The starting design is a 66-residue minibinder that lays two helices across a helix and neighbouring strands of its target, spermidine N(1)-acetyltransferase from Gammaproteobacteria. All the structures and binding effects described here are computed, and none has been measured.

The target sequence: MEMTLRKAQSSDIGFLIELRDLTMRRYLEAVGMPTGREDYLQRVRYEFEHARIIECDGVAAGLFKAVYLTEQHQWYIFQIQIHPDYQNRKIGRQVIQSVIDQARTIGASVGLSVIKSNPAQRLYLRLGFKPVGESEAEYEMLLQPE

The starting binder: LEEQIRETQRQLAVLDRKMNKLLDKDEEGKPTQADLREVDKLMKQMVVGNQRLARLQAMLRAIRAR

Modelled complex:
Amino acid sequence: MEMTLRKAQSSDIGFLIELRDLTMRRYLEAVGMPTGREDYLQRVRYEFEHARIIECDGVAAGLFKAVYLTEQHQWYIFQIQIHPDYQNRKIGRQVIQSVIDQARTIGASVGLSVIKSNPAQRLYLRLGFKPVGESEAEYEMLLQPE
Amino acid sequence: LEEQIRETQRQLAVLDRKMNKLLDKDEEGKPTQADLREVDKLMKQMVVGNQRLARLQAMLRAIRAR
């Protein structure tokens, strides 16, 4: 299986709206966050210039959106979503690990927020992220460079 | 101040060991509903501990910066 990342384009927006509904609806509902189509579109468009499509053998399989925050000296992961047909192939782990490796080469931390109902928090814990904050709906997680 | 940092680190180490045990169990099979609730409980405790540690370490750095 060949996994690649490509820059997201406007033609991907329909795929990304569907992807968010498939991967996030139950977690959003569990914490009272909105699940309307306009809400998904707003989130898809947020920092869209940094959105990457995860492809497996040339087929769109997910979203990865991350930004290097210069003032914090930190890579921040805004979104990672894997289409259900591609889940359980460690794709999410591979993508996050690549950011961790890149951050280590420059001594940067890696940050993210995860919805409290989302089981992905266990993956982040296994990768070394630690919970450092919380809101009503989310945990803030941080991986220090050593 | 340094003793408070060490005590907080010891408390976090206990929480980390408990979490790792749950994560190992999770990898062997599907987590129970009780396991998921325990993960959430530990996450909240770890947030408190990590915030306390960061605050204490920042205070120590400020003192040493003169």

Every target residue at this site is numbered above 100, so lower numbers always belong to the binder. On the binder's first helix, Met19 and Leu23 rest against target Leu125, while Asp16, Asp26 and Glu27 form salt bridges with Lys130, Arg122 and Arg126, respectively. On the second helix, Met43 sits among Gln121, Leu125, Pro131, Tyr139 and Met141, and Met46 and Val47 close around Pro131. Asp40 hydrogen-bonds to Tyr139, Lys44 pairs with Glu134, and Asn50 and Gln51 hydrogen-bond to the backbone of Pro131 and Val132. Each design is built on the best one so far, the incumbent, and judged against it.

Swapped into the starting design, D26Y+M43A severely impairs predicted binding. Tyr26 still lies against Arg122 but has no charge to pair with it, and Ala43 reaches only Tyr139 of the methionine's former neighbours. A new salt bridge from Asp24 to Arg126 evidently does not compensate. Either substitution could account for much of the loss.

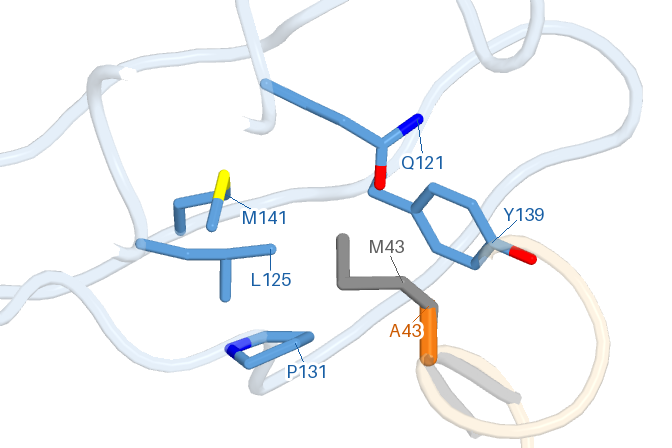
M43A, with the old side chain in gray, the new one in orange, and target Gln121, Leu125, Pro131, Tyr139 and Met141 in blue. Dashes in these pictures mark polar contacts in a single prediction; the discussion ignores those that don't recur across predictions.

According to the prediction, the D16E+M46L design binds better than the incumbent. The partners stay the same: Glu16 pairs with Lys130, and Leu46 sits against Pro131. The longer acid may reach the lysine more comfortably, and leucine has less flexibility to give up than methionine, but the contacts do not say which matters. Both substitutions are carried forward.

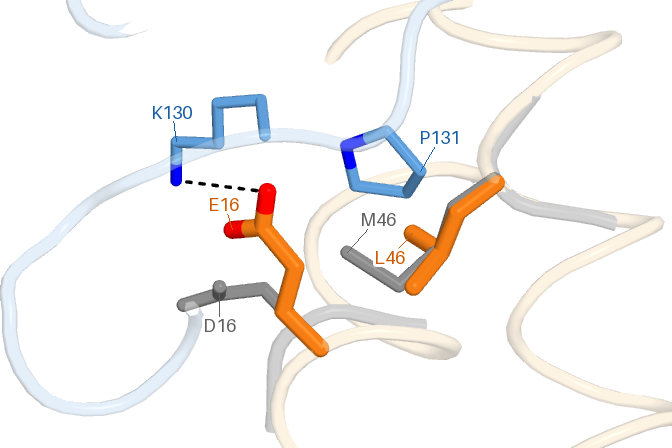
M46L and D16E beside target Lys130 and Pro131.

With M43F+Q51M, computed binding comes out far weaker than for the incumbent. Phe43 touches everything the methionine did, plus Gln121, while Lys44 comes away from Tyr139, so the rigid ring may be crowding the site. Met51 meanwhile gives up the hydrogen bond to the Val132 backbone and only grazes that residue.

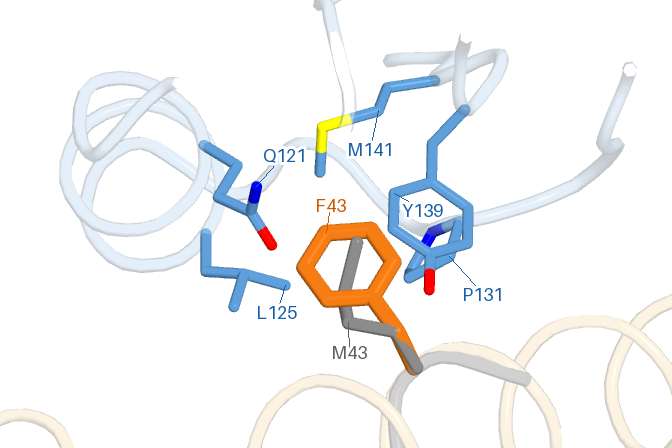
M43F among target Gln121, Leu125, Pro131, Tyr139 and Met141.

Taking the incumbent as the baseline, K44I+V47P sharply lowers predicted affinity. Ile44 removes a positive charge near Lys116, but also the salt bridge to Glu134 and most of the contact with Tyr139. Pro47 keeps Pro131 and trades Gly133 and Tyr139 for Val132. Proline lacks the amide hydrogen a helix needs, and a distortion could explain the wider changes: Leu36 meets Arg122, but Glu27 loses its salt bridge, and hydrogen bonds from Asp40 and Asn50 break.

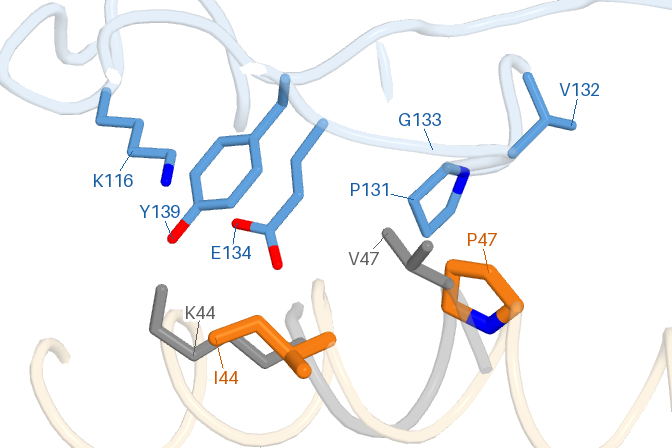
V47P and K44I with target Lys116, Pro131 through Glu134, and Tyr139.

The L23F+D40Q design is expected to bind less strongly. Phe23 lies on Arg122, Leu125 and Arg126 just as the leucine does, whereas Gln40 drops the hydrogen bonding to Tyr139. Elsewhere Asp26 parts from Arg126, Met43 from Met141 and Lys44 from Tyr139. The bulkier ring may shift how the binder sits, though its effect cannot be separated from the glutamine's.

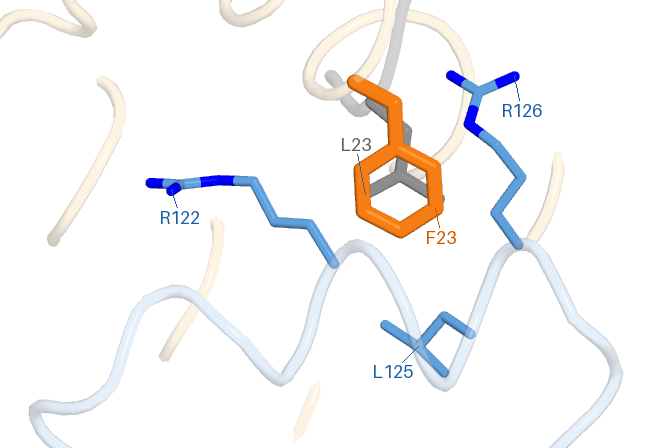
L23F against target Arg122, Leu125 and Arg126.

Carrying L23R alone, the design is predicted to be a weaker binder than the incumbent. Arg23 stays against Arg122 and Arg126 but leaves Leu125, and Met43 picks up Gln121. The likely cost is twofold, since a hydrophobic contact is gone and a positive charge now sits beside the target's arginines.

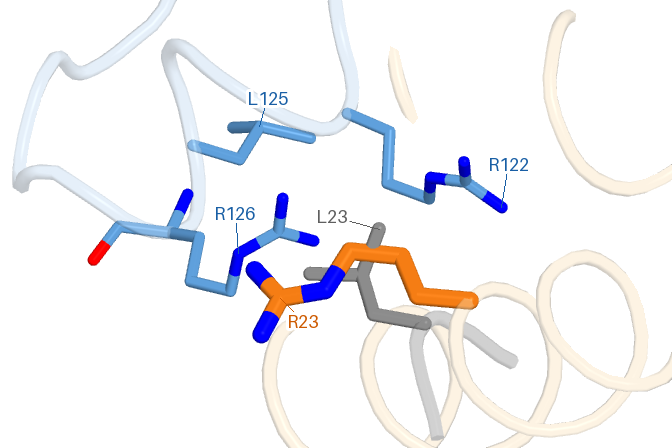
L23R with target Arg122, Leu125 and Arg126.

Introducing V47Y+N50E greatly impairs modelled binding. In the incumbent, Val47 fits against Pro131, Gly133 and Tyr139, and Asn50 hydrogen-bonds to the Pro131 backbone. The new design cannot be placed reliably on the target, so there are no new contacts to read. On chemistry alone, tyrosine may be too large for so close an approach, and a glutamate carboxylate cannot donate a hydrogen bond to a backbone carbonyl.

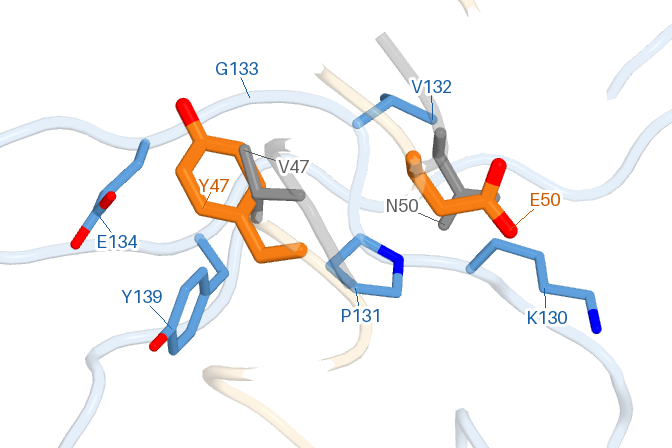
V47Y and N50E with target Lys130 through Glu134 and Tyr139.

The prediction has E16Y+D40S binding about as well as the incumbent. Tyr16 replaces the salt bridge to Lys130 with packing against the same lysine, and Ser40 loses the hydrogen bonding to Tyr139. Either these polar interactions are dispensable or the two substitutions offset each other. The incumbent stays.

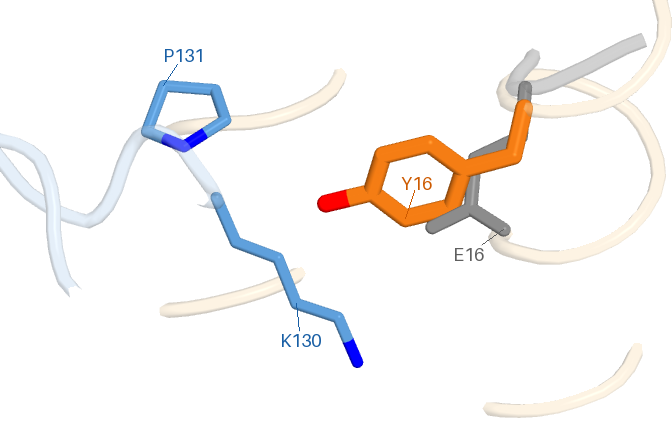
E16Y next to target Lys130 and Pro131.

With V39Q+M43D, predicted binding comes out weaker. Where Val39 hardly reaches the target, Gln39 hydrogen-bonds to Gln121 and Arg122. Asp43 also bonds to Gln121 and keeps Tyr139, but abandons Leu125, Pro131 and Met141. Pro31 and Val47 gain some packing, and Glu27 loses its salt bridge. The new bonds apparently do not repay the cost of putting a carboxylate on a hydrophobic patch.

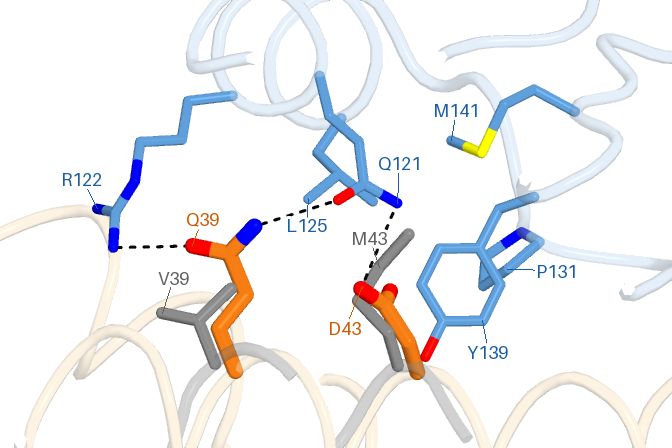
M43D and V39Q with target Gln121, Arg122, Leu125, Pro131, Tyr139 and Met141.

Relative to the incumbent, V14G+D40E raises predicted affinity. The contacts do not explain this. Position 14 has no lasting contact with the target as either residue, Glu40 merely brushes Tyr139 where the aspartate hydrogen-bonded, and Met43 and Lys44 slip off Met141 and Tyr139, respectively. The result does suggest that the aspartate's bonds are not essential. Both substitutions join the incumbent.

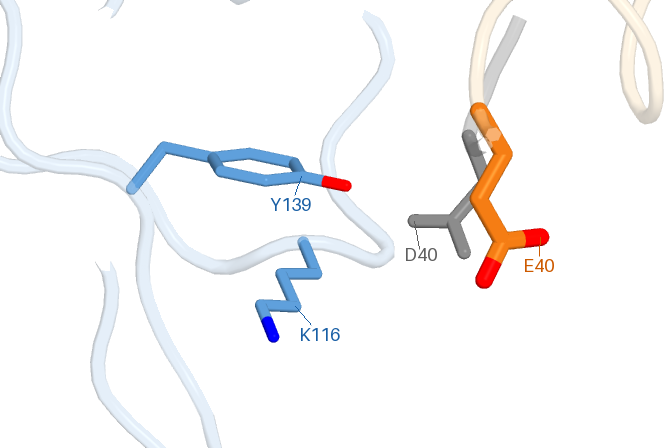
D40E near target Lys116 and Tyr139.

The E27I+N50M design is expected to bind much less strongly. Glu27 is only loosely associated with Arg126 in this incumbent, and Ile27 packs against it, though without a complementary charge. Met50 lies on Lys130 and Val132 in place of the hydrogen bond to the Pro131 backbone. Added nonpolar contact seems a poor exchange here, perhaps because the asparagine helps fix the helix along the strand.

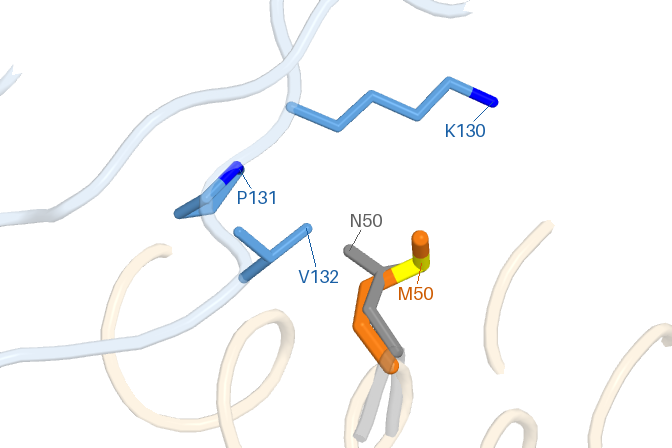
N50M alongside target Lys130, Pro131 and Val132.

Carrying P31I, the design is computed to be a stronger binder than the incumbent. Position 31 lies in the loop between the binder's helices, and proline and isoleucine alike only skim Arg122. The gain belongs to this substitution, but no new contact accounts for it; a less constrained loop may let the helices settle better. Ile31 is kept.

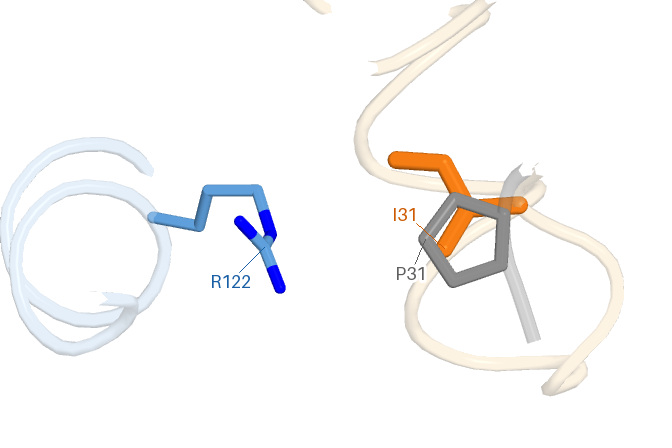
P31I near target Arg122.

Placed in the new incumbent, M43V+Q51S impairs predicted binding. Val43 holds Pro131 and Tyr139 but falls short of Leu125. Ser51 preserves the hydrogen bond to the Val132 backbone without the glutamine's packing. Val47 gains Tyr139 and Asn50 gains Val132, yet the shorter side chains probably leave the interface less well filled.

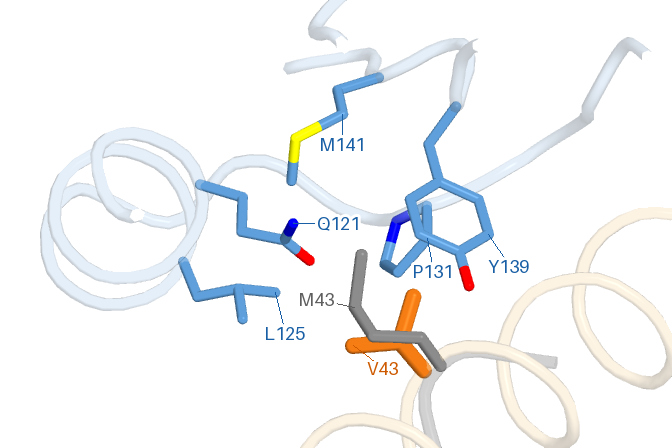
M43V among target Gln121, Leu125, Pro131, Tyr139 and Met141.

According to the prediction, D26A+L36P binds far worse than the incumbent. Asp26 pairs with Arg122 and Arg126, and Leu36 leans on Arg122, whereas neither replacement keeps a steady hold on the target. Leu23 also lifts off Leu125 and Arg126, although Asp24 picks up that arginine. Lost charge pairing and a proline within the second helix could both contribute.

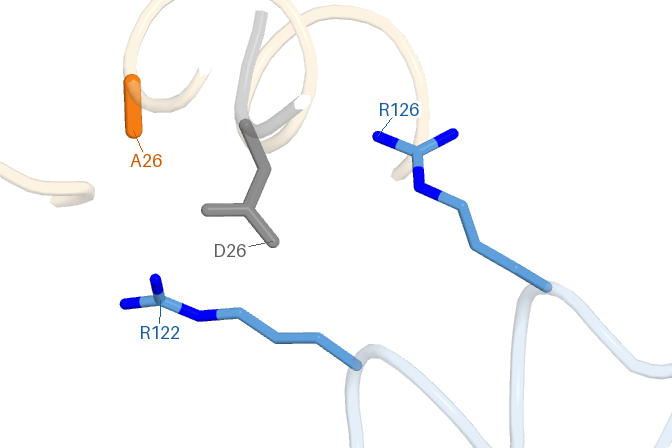
D26A facing target Arg122 and Arg126.

With L46M+Q51K, computed binding comes out about equal to the incumbent's. Met46 covers Pro131 as the leucine does, while Lys51 loses the backbone hydrogen bond and makes only glancing contact with Val132 and Gly133. Unless the effects cancel, both positions have some latitude, which hints that Phe43 is the larger problem in M43F+Q51M. Neither substitution is retained.

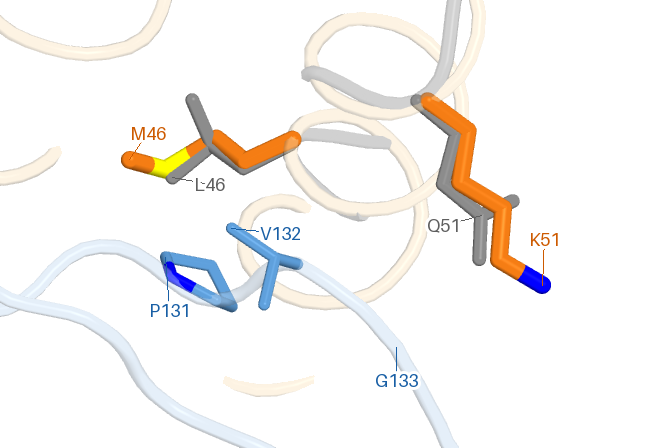
Q51K and L46M with target Pro131, Val132 and Gly133.

Against the same baseline, D26L lowers predicted affinity. Leu26 still packs against Arg122, but the salt bridges to Arg122 and Arg126 are gone, and Asp24 again steps in at Arg126 without restoring the loss. Because this substitution stands alone, it is good evidence that the charge at position 26 matters beyond filling space.

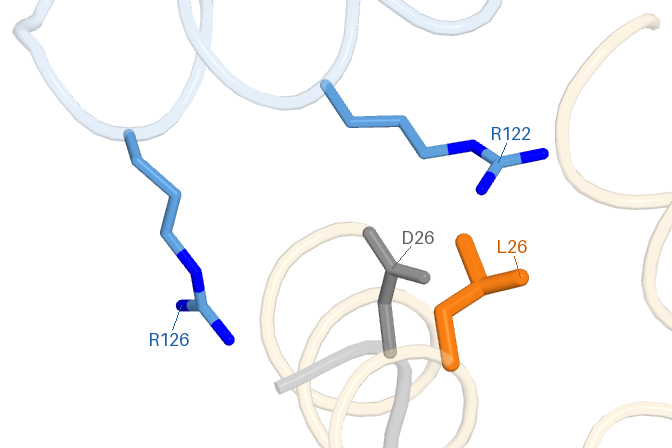
D26L beside target Arg122 and Arg126.

The L46N+V47K design is predicted to bind less strongly. Asn46 remains on Pro131, and Lys47 keeps the valine's partners while extending along Val132 to a salt bridge with Glu134. Arg126 switches from Asp26 to Asp24. Despite the added contact, surrounding the proline ring with polar side chains plausibly costs more in shed water than the salt bridge returns.

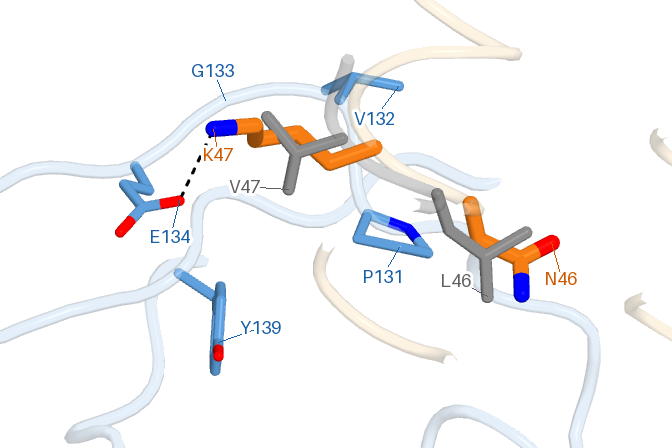
V47K and L46N with target Pro131 through Glu134 and Tyr139.

The best design overall is the one completed by P31I, carrying V14G+D16E+P31I+D40E+M46L. It is predicted to bind far better than the starting design, and its interface is modelled with confidence.

Its sequence: LEEQIRETQRQLAGLERKMNKLLDKDEEGKITQADLREVEKLMKQLVVGNQRLARLQAMLRAIRAR

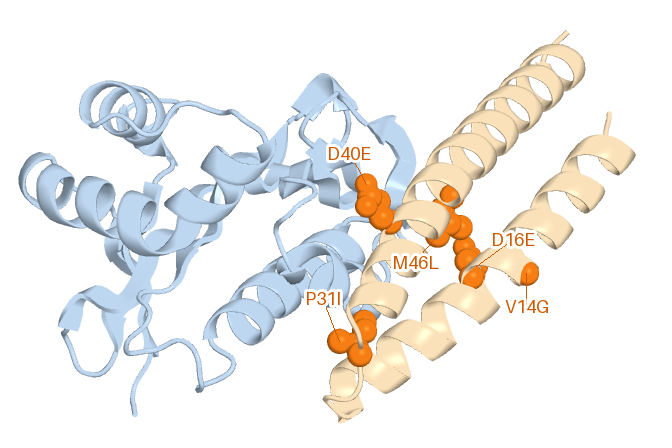
The final complex, with the target in pale blue, the binder in pale orange, and side chains that differ from the start as orange spheres.

The predictions favor a binder that covers the target's Leu125, Pro131 and Tyr139 with medium-sized hydrophobic side chains. Methionine suits the centre at binder position 43, where designs with smaller, aromatic or acidic residues all fare worse, though each carries a second substitution. Around it, they favor leucine at 23, valine at 47, and leucine or methionine at 46. At the edges they favor an acid at 26 for target Arg122 and Arg126, probably helped by Glu27, and a hydrogen-bond donor such as Asn50 for the Pro131 backbone.

Binder positions 16, 40 and 51 look more tolerant, with glutamate at the first two in the best design, and isoleucine is preferred to proline in the loop at 31. The predictions argue against proline within the second helix, positive charge at 23, and charged or bulky aromatic residues on the hydrophobic patch, even when such substitutions add contacts.